Biochemist: The target is a bacterial HxlR family transcriptional regulator, a DNA-binding protein.
Target sequence: MAHDPNKPACRTISGLLQRVGDKWSVLVVHTLAHGSRRFSELRREIPSVSQRMLTLTLRNLERDGLVNRTVTPTVPPRVDYELTELGHALTVPINALSQWALDNVDAISAAQARFDAARDEPNPASFA
Starting minibinder: SISLVDVDKMLIIIFRVIRAAFRSLKDNTTSEEDRADYQAFIDQADTIIARNKRELAEEKAKEQ

Predicted structure:
Amino acid sequence: MAHDPNKPACRTISGLLQRVGDKWSVLVVHTLAHGSRRFSELRREIPSVSQRMLTLTLRNLERDGLVNRTVTPTVPPRVDYELTELGHALTVPINALSQWALDNVDAISAAQARFDAARDEPNPASFA
Amino acid sequence: SISLVDVDKMLIIIFRVIRAAFRSLKDNTTSEEDRADYQAFIDQADTIIARNKRELAEEKAKEQ
């Protein structure tokens, strides 16, 4: 029977790539870097996010150890979301990559346009 | 505030760079296990790029 090795590091890296590559996760982490928020506050501060998408995003971030969900037993119960220590640490590389991308978006867009235009060029071998 | 279009563009750019890094790691390893791991990360980056390109097109259509 073949052993299917479970590589925790690979699962961890894959999970982080999924979060960093998810628009809603990046926006939630960015918003919570500025302080704790209730669900309704996150919805107001993140443009166009649906209740379903925000719920899923927060659940995934909590599972990954990037967000804490705190329930205060008031009437009605108060639920607050905040970044964990790991979540705050993740903002550092995210911010660095984001700034580089924003600084270079026009140059990259121009390079993409030049590449795409060259691909429409007729094949010279067909002139034979 | 941060535009959804700008976030989509940013993520596409970032994950193209990440994918290139894993391609380089894959091309330079002699370990078949590591090569398979790097390929899995490349495939994941491709999925993320494709999703963000689709979302970018949707956001640009809303601006029309």
């Amino acid at each position: 029977m073949a052993h299917d090795p479970n590589k925790p590091a690979c699962r961890t890296i894959s999970g982080l790539l999924q979060r960093v590559g998810d628009k809603w996760s990046v926006l939630v982490v960015h918003t919570l870097a500025h302080g704790s928020r209730r669900f309704s506050e996150l919805r107001r501060e993140i443009p166009s996010v649906s209740q379903r998408m925000l719920t899923l995003t927060l659940r995934n971030l909590e599972r990954d150890g990037l967000v804490n969900r705190t329930v205060t037993p008031t009437v009605p119960p108060r639920v607050d979301y905040e970044l964990t220590e790991l979540g705050h640490a993740l903002t550092v590389p995210i911010n660095a990559l984001s700034q580089w991308a924003l600084d270079n978006v026009d140059a990259i867009s121009a390079a993409q346009a030049r590449f795409d235009a060259a691909r429409d060029e007729p094949n010279p071998a067909s002139f034979a | 505030s941060i535009s959804l279009v700008d976030v989509d563009k940013m993520l596409i750019i970032i994950f193209r760079v990440i994918r290139a890094a894993f391609r380089s790691l894959k091309d330079n390893t002699t370990s078949e296990e590591d090569r398979a791991d790097y390929q899995a990360f490349i495939d994941q980056a491709d999925t993320i790029i494709a999703r963000n390109k689709r979302e970018l097109a949707e956001e640009k259509a809303k601006e029309q």
All structures and binding effects discussed here are computed estimates, and none has been tested in the laboratory.

Biochemist: Take Ile2Tyr + Leu4Met + Met10Tyr, in the loop before helix 1 and in the helix itself. Does this mutant improve binding, or is it a liability?

Structural biologist: It's a liability, predicted to bind worse than the starting design, which stays the running best. There, Ile2 packs against the target's His30, Leu4 against Trp24 and Met10 against Ser98. The mutant's model is too uncertain to show replacement contacts. Perhaps the bulkier tyrosines fit poorly, but the mutations aren't separated.

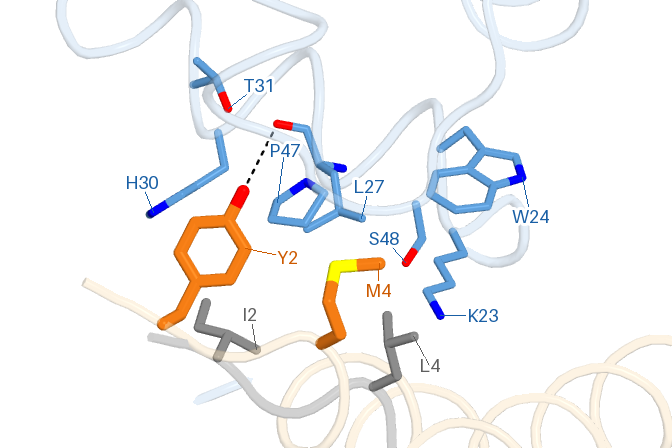
Close-up of Leu4Met and Ile2Tyr near the target's Trp24, Leu27 and His30, with old side chains gray, new ones orange and target residues blue. In every panel, a dashed line is a polar contact in that particular model; the text follows the consensus of the predictions, so the two can differ.

Biochemist: Now helix 2. Rate Asp37Gly + Ile48Lys + Glu55Met: helps, hurts, or neutral?

Structural biologist: Hurts, and by a large predicted margin, so the running best is unchanged. In it, Asp37 forms a salt bridge with the target's Lys7, Glu55 forms one with Lys23, and Ile48 packs on Gly21. The mutant has no reliably placed interface. A likely factor is charge: glycine and methionine cannot pair with those lysines.

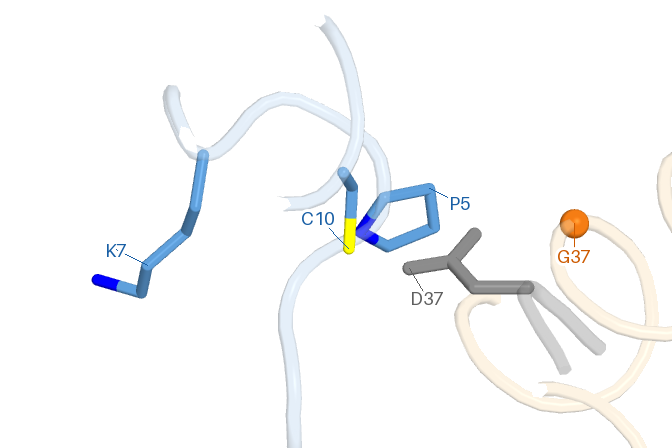
Close-up of Asp37Gly near the target's Pro5, Lys7 and Cys10.

Biochemist: Is Asp8Gln + Ile14Tyr + Glu33Asp likely to make the binder stickier toward the target?

Structural biologist: No, likely less sticky; the running best stands. Its Asp8, on helix 1, packs on and salt-bridges the target's Lys23, while Ile14 packs on Leu97 and helix 2's Glu33 pairs with Lys7. Where the new side chains settle is unclear. Losing the negative charge at 8 may matter, since glutamine is neutral, but the other mutations could be responsible.

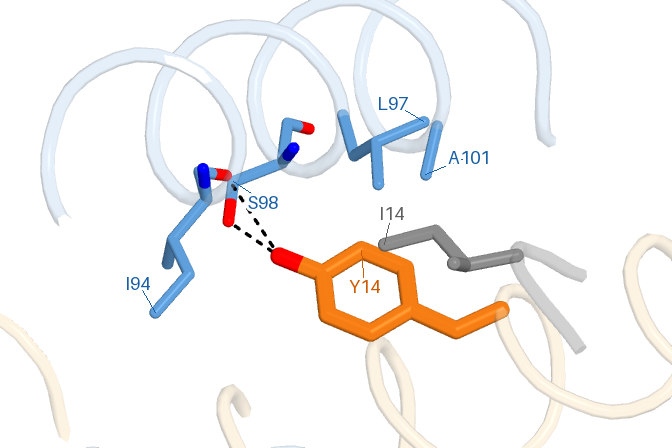
Close-up of Ile14Tyr near the target's Leu97, Ser98 and Ala101.

Biochemist: Does Glu33Ala + Glu55Asp + Glu59Lys improve binding, or is it a liability?

Structural biologist: It's a liability in the predictions, though not a drastic one, and nothing is carried forward. All of these helix 2 glutamates make salt bridges in the running best: Glu33 with the target's Lys7, Glu55 and Glu59 with Lys23. The mutant's own contacts can't be read with confidence. Lys59 probably repels Lys23, as both are positive.

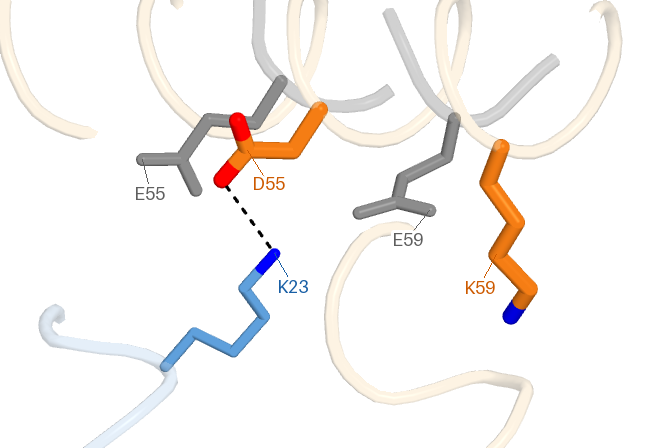
Close-up of Glu55Asp and Glu59Lys near the target's Lys23.

Biochemist: Back on helix 1, rate Ile13Phe + Ile14Glu + Phe15Glu: helps, hurts, or neutral?

Structural biologist: Hurts, with a large predicted loss, leaving the running best in place. Ile13 there packs on the target's Ala101, Val105 and Ile108, Ile14 on Leu97, and Phe15 on Leu17, Val20 and Gly21. The mutant's binding mode is unresolved. Glutamates probably suit these greasy surroundings badly; the share due to Ile13Phe is unknown.

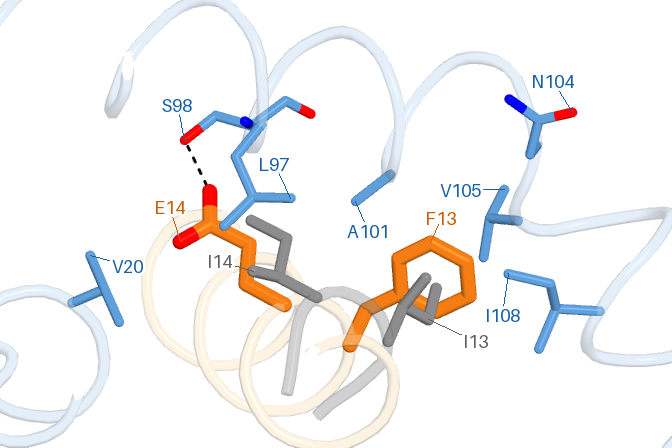
Close-up of Ile13Phe and Ile14Glu near the target's Leu97, Ala101, Val105 and Ile108.

Biochemist: Is Leu11Arg + Ile13Leu + Arg16Glu likely to make the binder stickier toward the target?

Structural biologist: No, likely much less sticky, so the running best holds. It has Leu11 against the target's Gly21 and Lys23, Ile13 against Ala101, Val105 and Ile108, and Arg16 only grazing Gln112. No dependable contacts emerge for the mutant. Arg11 would bring positive charge near Lys23, a plausible but unisolated cause.

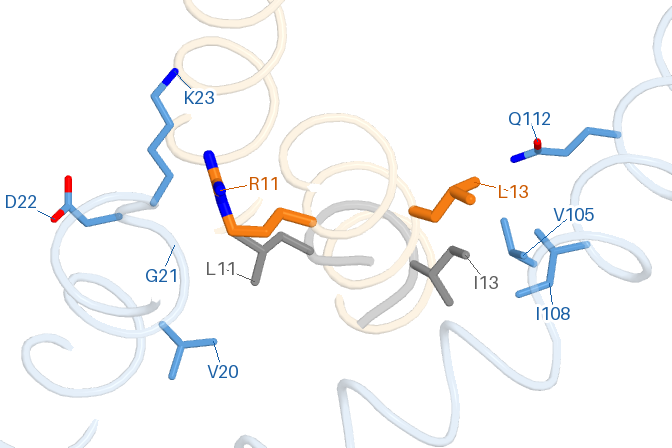
Close-up of Leu11Arg and Ile13Leu near the target's Gly21, Lys23, Val105 and Ile108.

Biochemist: Does Val7Arg + Ile14Val + Ile48Thr improve binding, or is it a liability?

Structural biologist: It's a liability, and a severe one by prediction; the running best remains. In that design Val7 packs on the target's Lys23 and Leu27, Ile14 on Leu97 and Ile48 on Gly21. The mutant can't be positioned convincingly. As before, an added arginine near Lys23 may be unfavorable, though the smaller side chains at 14 and 48 could contribute.

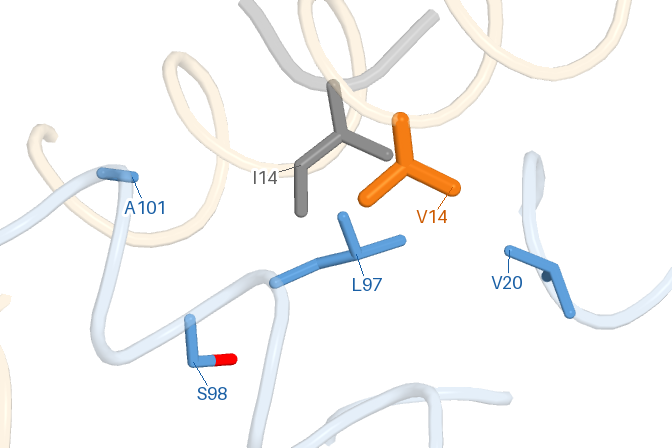
Close-up of Ile14Val near the target's Val20, Leu97 and Ala101.

Biochemist: Rate Leu11Asn + Ile13Lys + Arg51Phe: helps, hurts, or neutral?

Structural biologist: Hurts, again with a large predicted drop, and no mutation is kept. The running best uses Leu11 against the target's Gly21 and Lys23, Ile13 against Ala101, Val105 and Ile108, and helix 2's Arg51 to hydrogen-bond Gly21's backbone. How the mutant sits is uncertain. Lys13 likely places a charge where the target offers mostly greasy side chains.

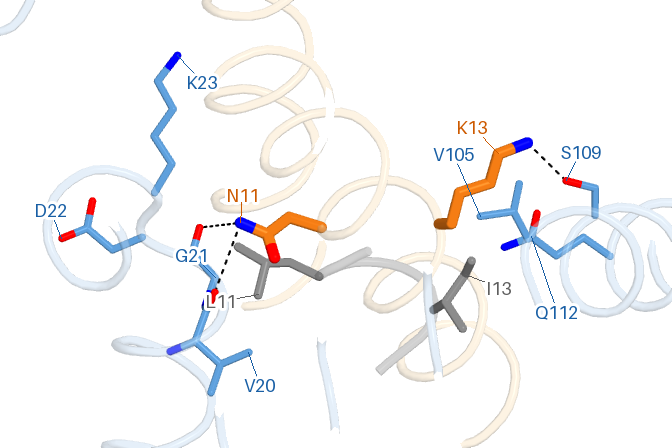
Close-up of Leu11Asn and Ile13Lys near the target's Gly21, Lys23 and Val105.

Biochemist: Is Leu4Ala + Phe15Arg + Asp37Asn likely to make the binder stickier toward the target?

Structural biologist: No, likely far less sticky, and the running best is untouched. There, Leu4 packs on the target's Trp24, Phe15 on Leu17, Val20 and Gly21, and Asp37 salt-bridges Lys7. The model gives no trustworthy picture of what replaces these. Arg15 probably fits the greasy patch poorly, but each mutation removes something and the blame can't be divided.

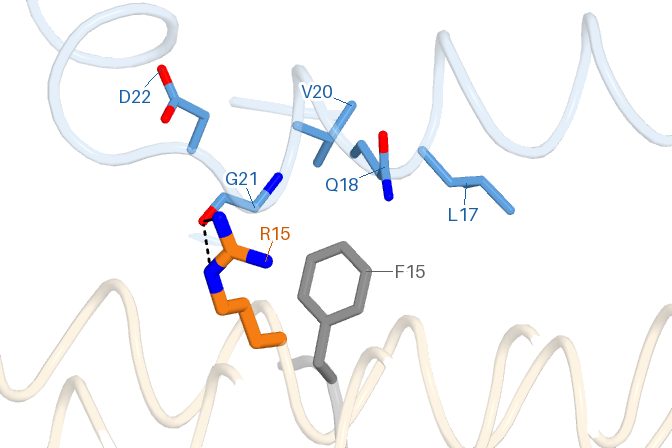
Close-up of Phe15Arg near the target's Leu17, Val20 and Gly21.

Biochemist: Does Leu4Ile + Asp37Glu + Asn52Leu improve binding, or is it a liability?

Structural biologist: It's a liability, predicted to be far worse than the running best, which carries on. In the latter, Leu4 packs on the target's Trp24, Asp37 pairs with Lys7, and Asn52 hydrogen-bonds Gly21's backbone. The new arrangement is indeterminate. Leucine at 52 has no side-chain hydrogen bond to offer, which may explain part of the loss.

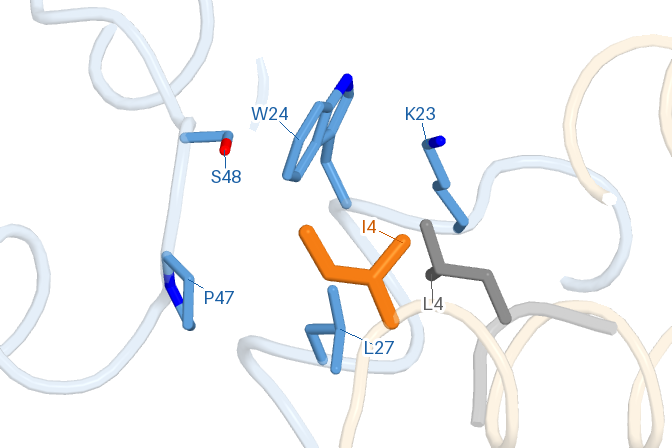
Close-up of Leu4Ile near the target's Lys23, Trp24 and Leu27.

Biochemist: On helix 2, rate Glu33Gln + Gln44Leu + Ile48Met: helps, hurts, or neutral?

Structural biologist: Hurts, a plain predicted loss, so the running best survives. Its Glu33 pairs with the target's Lys7, Ile48 packs on Gly21, and Gln44 packs on Ser14 and Leu17 while hydrogen-bonding Ser14, backbone included. The mutant's contacts remain undefined. Leu44 cannot supply those side-chain hydrogen bonds, a possible reason.

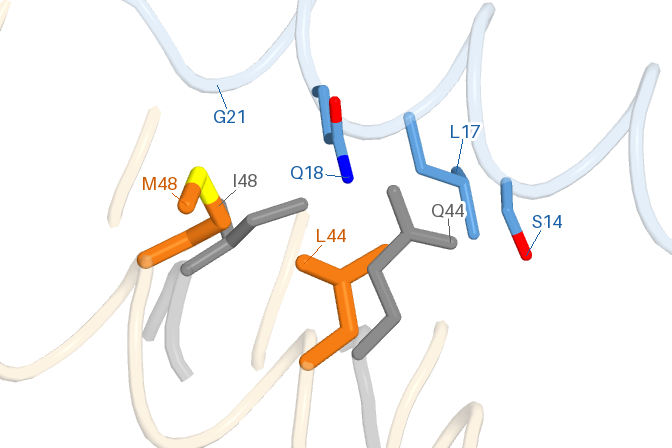
Close-up of Gln44Leu and Ile48Met near the target's Ser14, Leu17 and Gly21.

Biochemist: Is Leu4Ile + Leu11Gln + Asp37Glu likely to make the binder stickier toward the target?

Structural biologist: No, likely much less sticky; the starting design is still the running best. Leu4 packs there on the target's Trp24, Leu11 on Gly21 and Lys23, and Asp37 salt-bridges Lys7. The mutant yields no clear interface to compare. Gln11 is polar where leucine was greasy, which may cost packing, but nothing isolates it.

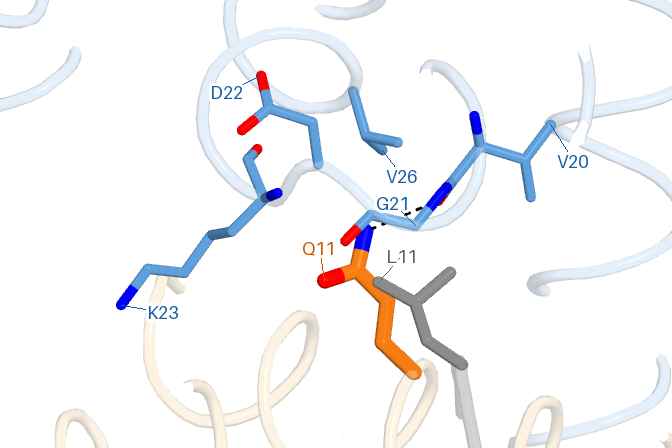
Close-up of Leu11Gln near the target's Gly21 and Lys23.

Biochemist: Does Arg16Met + Ala40Gly + Gln44Asp improve binding, or is it a liability?

Structural biologist: It improves binding, by a plain predicted margin, and all these mutations enter the running best. Asp44 keeps a hydrogen bond to the target's Ser14 but gives up Gln44's bond to the backbone there and its packing on Ser14 and Leu17. Met16 grazes Gln112 just as Arg16 did, and position 40 has no steady contact either way. Ile48 gains packing on Gln18. These contacts don't clearly explain the gain or say which mutation drives it.

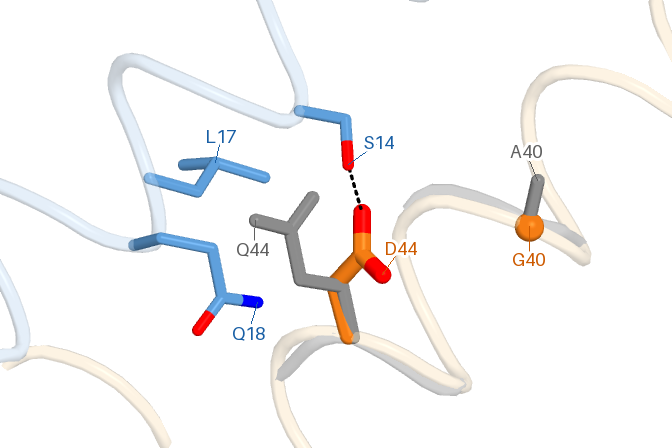
Close-up of Gln44Asp and Ala40Gly near the target's Ser14, Leu17 and Gln18.

Biochemist: On top of that, rate Val17Ile + Glu59Asp + Lys60Glu: helps, hurts, or neutral?

Structural biologist: Neutral; predicted binding is about the same, and the running best isn't replaced. Ile17 packs on the target's Trp100, as Val17 did. Asp59 forms a salt bridge with Lys23, which Glu59 only grazes in the running best, while Glu60 loses Lys60's faint touches on Phe127 and Ala128. Small gains and losses may cancel.

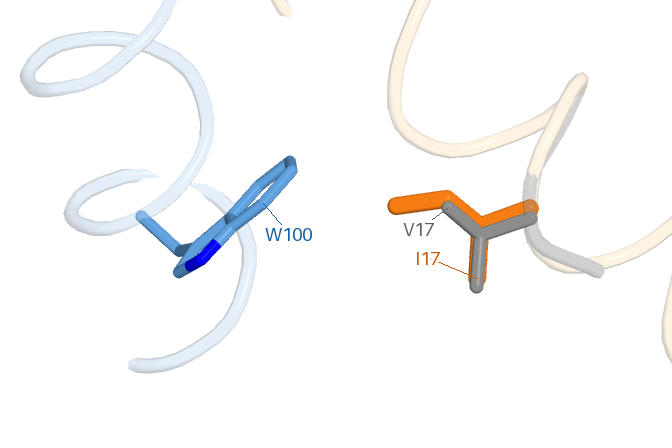
Close-up of Val17Ile near the target's Trp100.

Biochemist: Is Phe15Met + Val17Ile + Glu59Asp likely to make the binder stickier toward the target?

Structural biologist: Yes, likely stickier, by a plain margin, so these mutations join the running best. Met15 packs only on the target's Gly21, giving up Phe15's contacts with Leu17 and Val20. Ile17 holds Trp100 and adds Leu97; Asp59 salt-bridges Lys23. Elsewhere Ile2 gains Leu102 and Leu11 loses Gly21. Ile17's extra bulk may help it reach Leu97. Val17Ile and Glu59Asp were neutral alongside Lys60Glu, which hints at Phe15Met without proving its role.

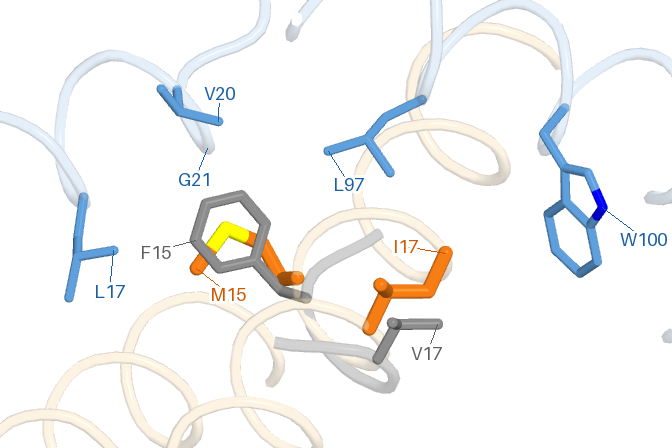
Close-up of Phe15Met and Val17Ile near the target's Leu17, Gly21, Leu97 and Trp100.

Biochemist: Does Phe41Thr + Asp43Leu + Leu56Tyr improve binding, or is it a liability?

Structural biologist: It's a liability, with a large predicted loss, and the running best stays. Its Phe41 packs on the target's Cys10, Ile13 and Leu17; Thr41 merely brushes Ile13 and Leu17. Position 43 has no steady contact before or after, and Tyr56 loses Leu56's light touch on Phe127. The small, polar threonine probably fills the greasy site poorly, though the mutations weren't separated.

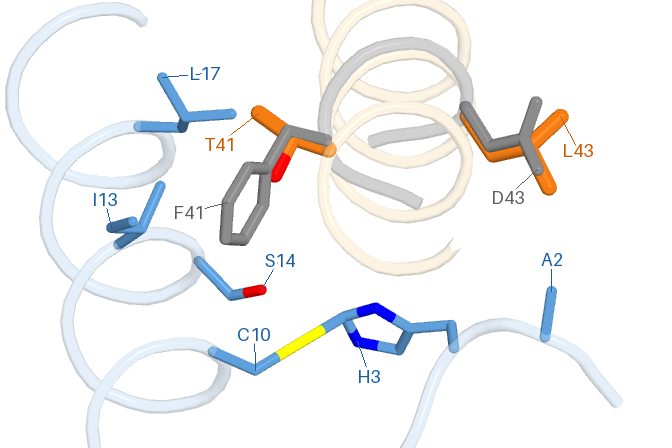
Close-up of Phe41Thr and Asp43Leu near the target's Cys10, Ile13 and Leu17.

Biochemist: Rate Ile17Val + Phe41Val + Asp44Tyr: helps, hurts, or neutral?

Structural biologist: Hurts, badly, in the predictions; the running best is kept. Val17 loses the target's Leu97 but holds Trp100, and Val41 retains only Ile13. Tyr44 packs on Ser14 and hydrogen-bonds Gln18, replacing Asp44's bond to Ser14. Met15 and Ile18 gain Leu17, but Phe22 loses it, and Ile48 and Arg51 lose Gln18. Smaller side chains at 17 and 41 probably leave less packing.

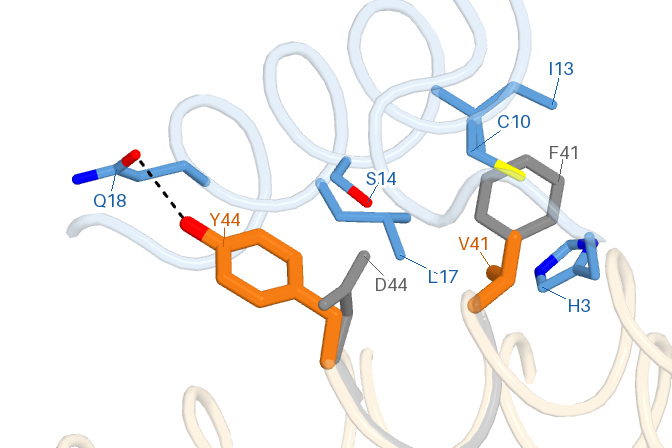
Close-up of Phe41Val and Asp44Tyr near the target's Cys10, Ile13, Ser14, Leu17 and Gln18.

Biochemist: Which design finishes as the overall best?

Structural biologist: The one carrying Arg16Met + Ala40Gly + Gln44Asp + Phe15Met + Val17Ile + Glu59Asp, predicted to bind far better than the start.
Final design: SISLVDVDKMLIIIMMIIRAAFRSLKDNTTSEEDRADYQGFIDDADTIIARNKRELAEDKAKEQ

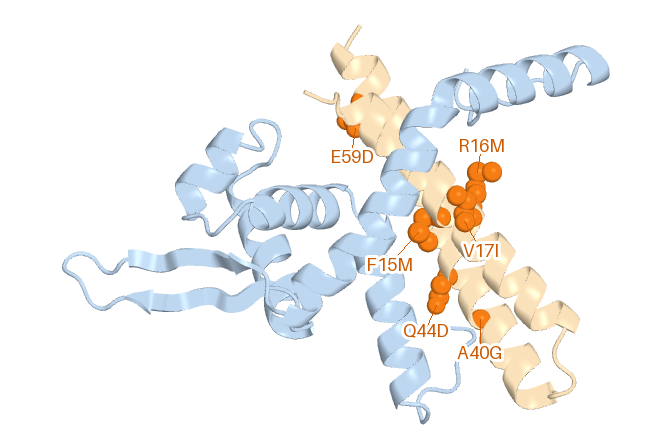
The whole final complex, with the target pale blue, the binder pale orange and the side chains that differ from the start shown as orange spheres.

Biochemist: So what does this target want from a binder?

Structural biologist: The predictions favor a greasy helix 1 and a helix 2 that mixes acids, hydrogen-bonding groups and a few greasy anchors. On helix 1, Leu4 meets the target's Trp24, Ile13 the stretch from Trp100 to Ile108, and Ile14 and Ile17 Leu97. Every mutant changing 4, 11, 13 or 14 loses, even with greasy substitutes, but always in company. Position 15 tolerates methionine, while mutants with a charge there do far worse.

On helix 2, Phe41 fills the site around Cys10, Ile13 and Leu17, and both mutants with something smaller lose heavily. Acids at 33 and 37 answer Lys7; those at 8, 55 and 59 answer Lys23. Aspartate works at 59, but swapping Asp37 for glutamate appears only in losing mutants, so charge alone may not be enough. Asp44 bonds Ser14, and Arg51 and Asn52 hold Gly21's backbone. The things to avoid are added positive charge near Lys23, charges within the greasy patch and a trimmed Phe41, with the caution that no mutation was tried alone.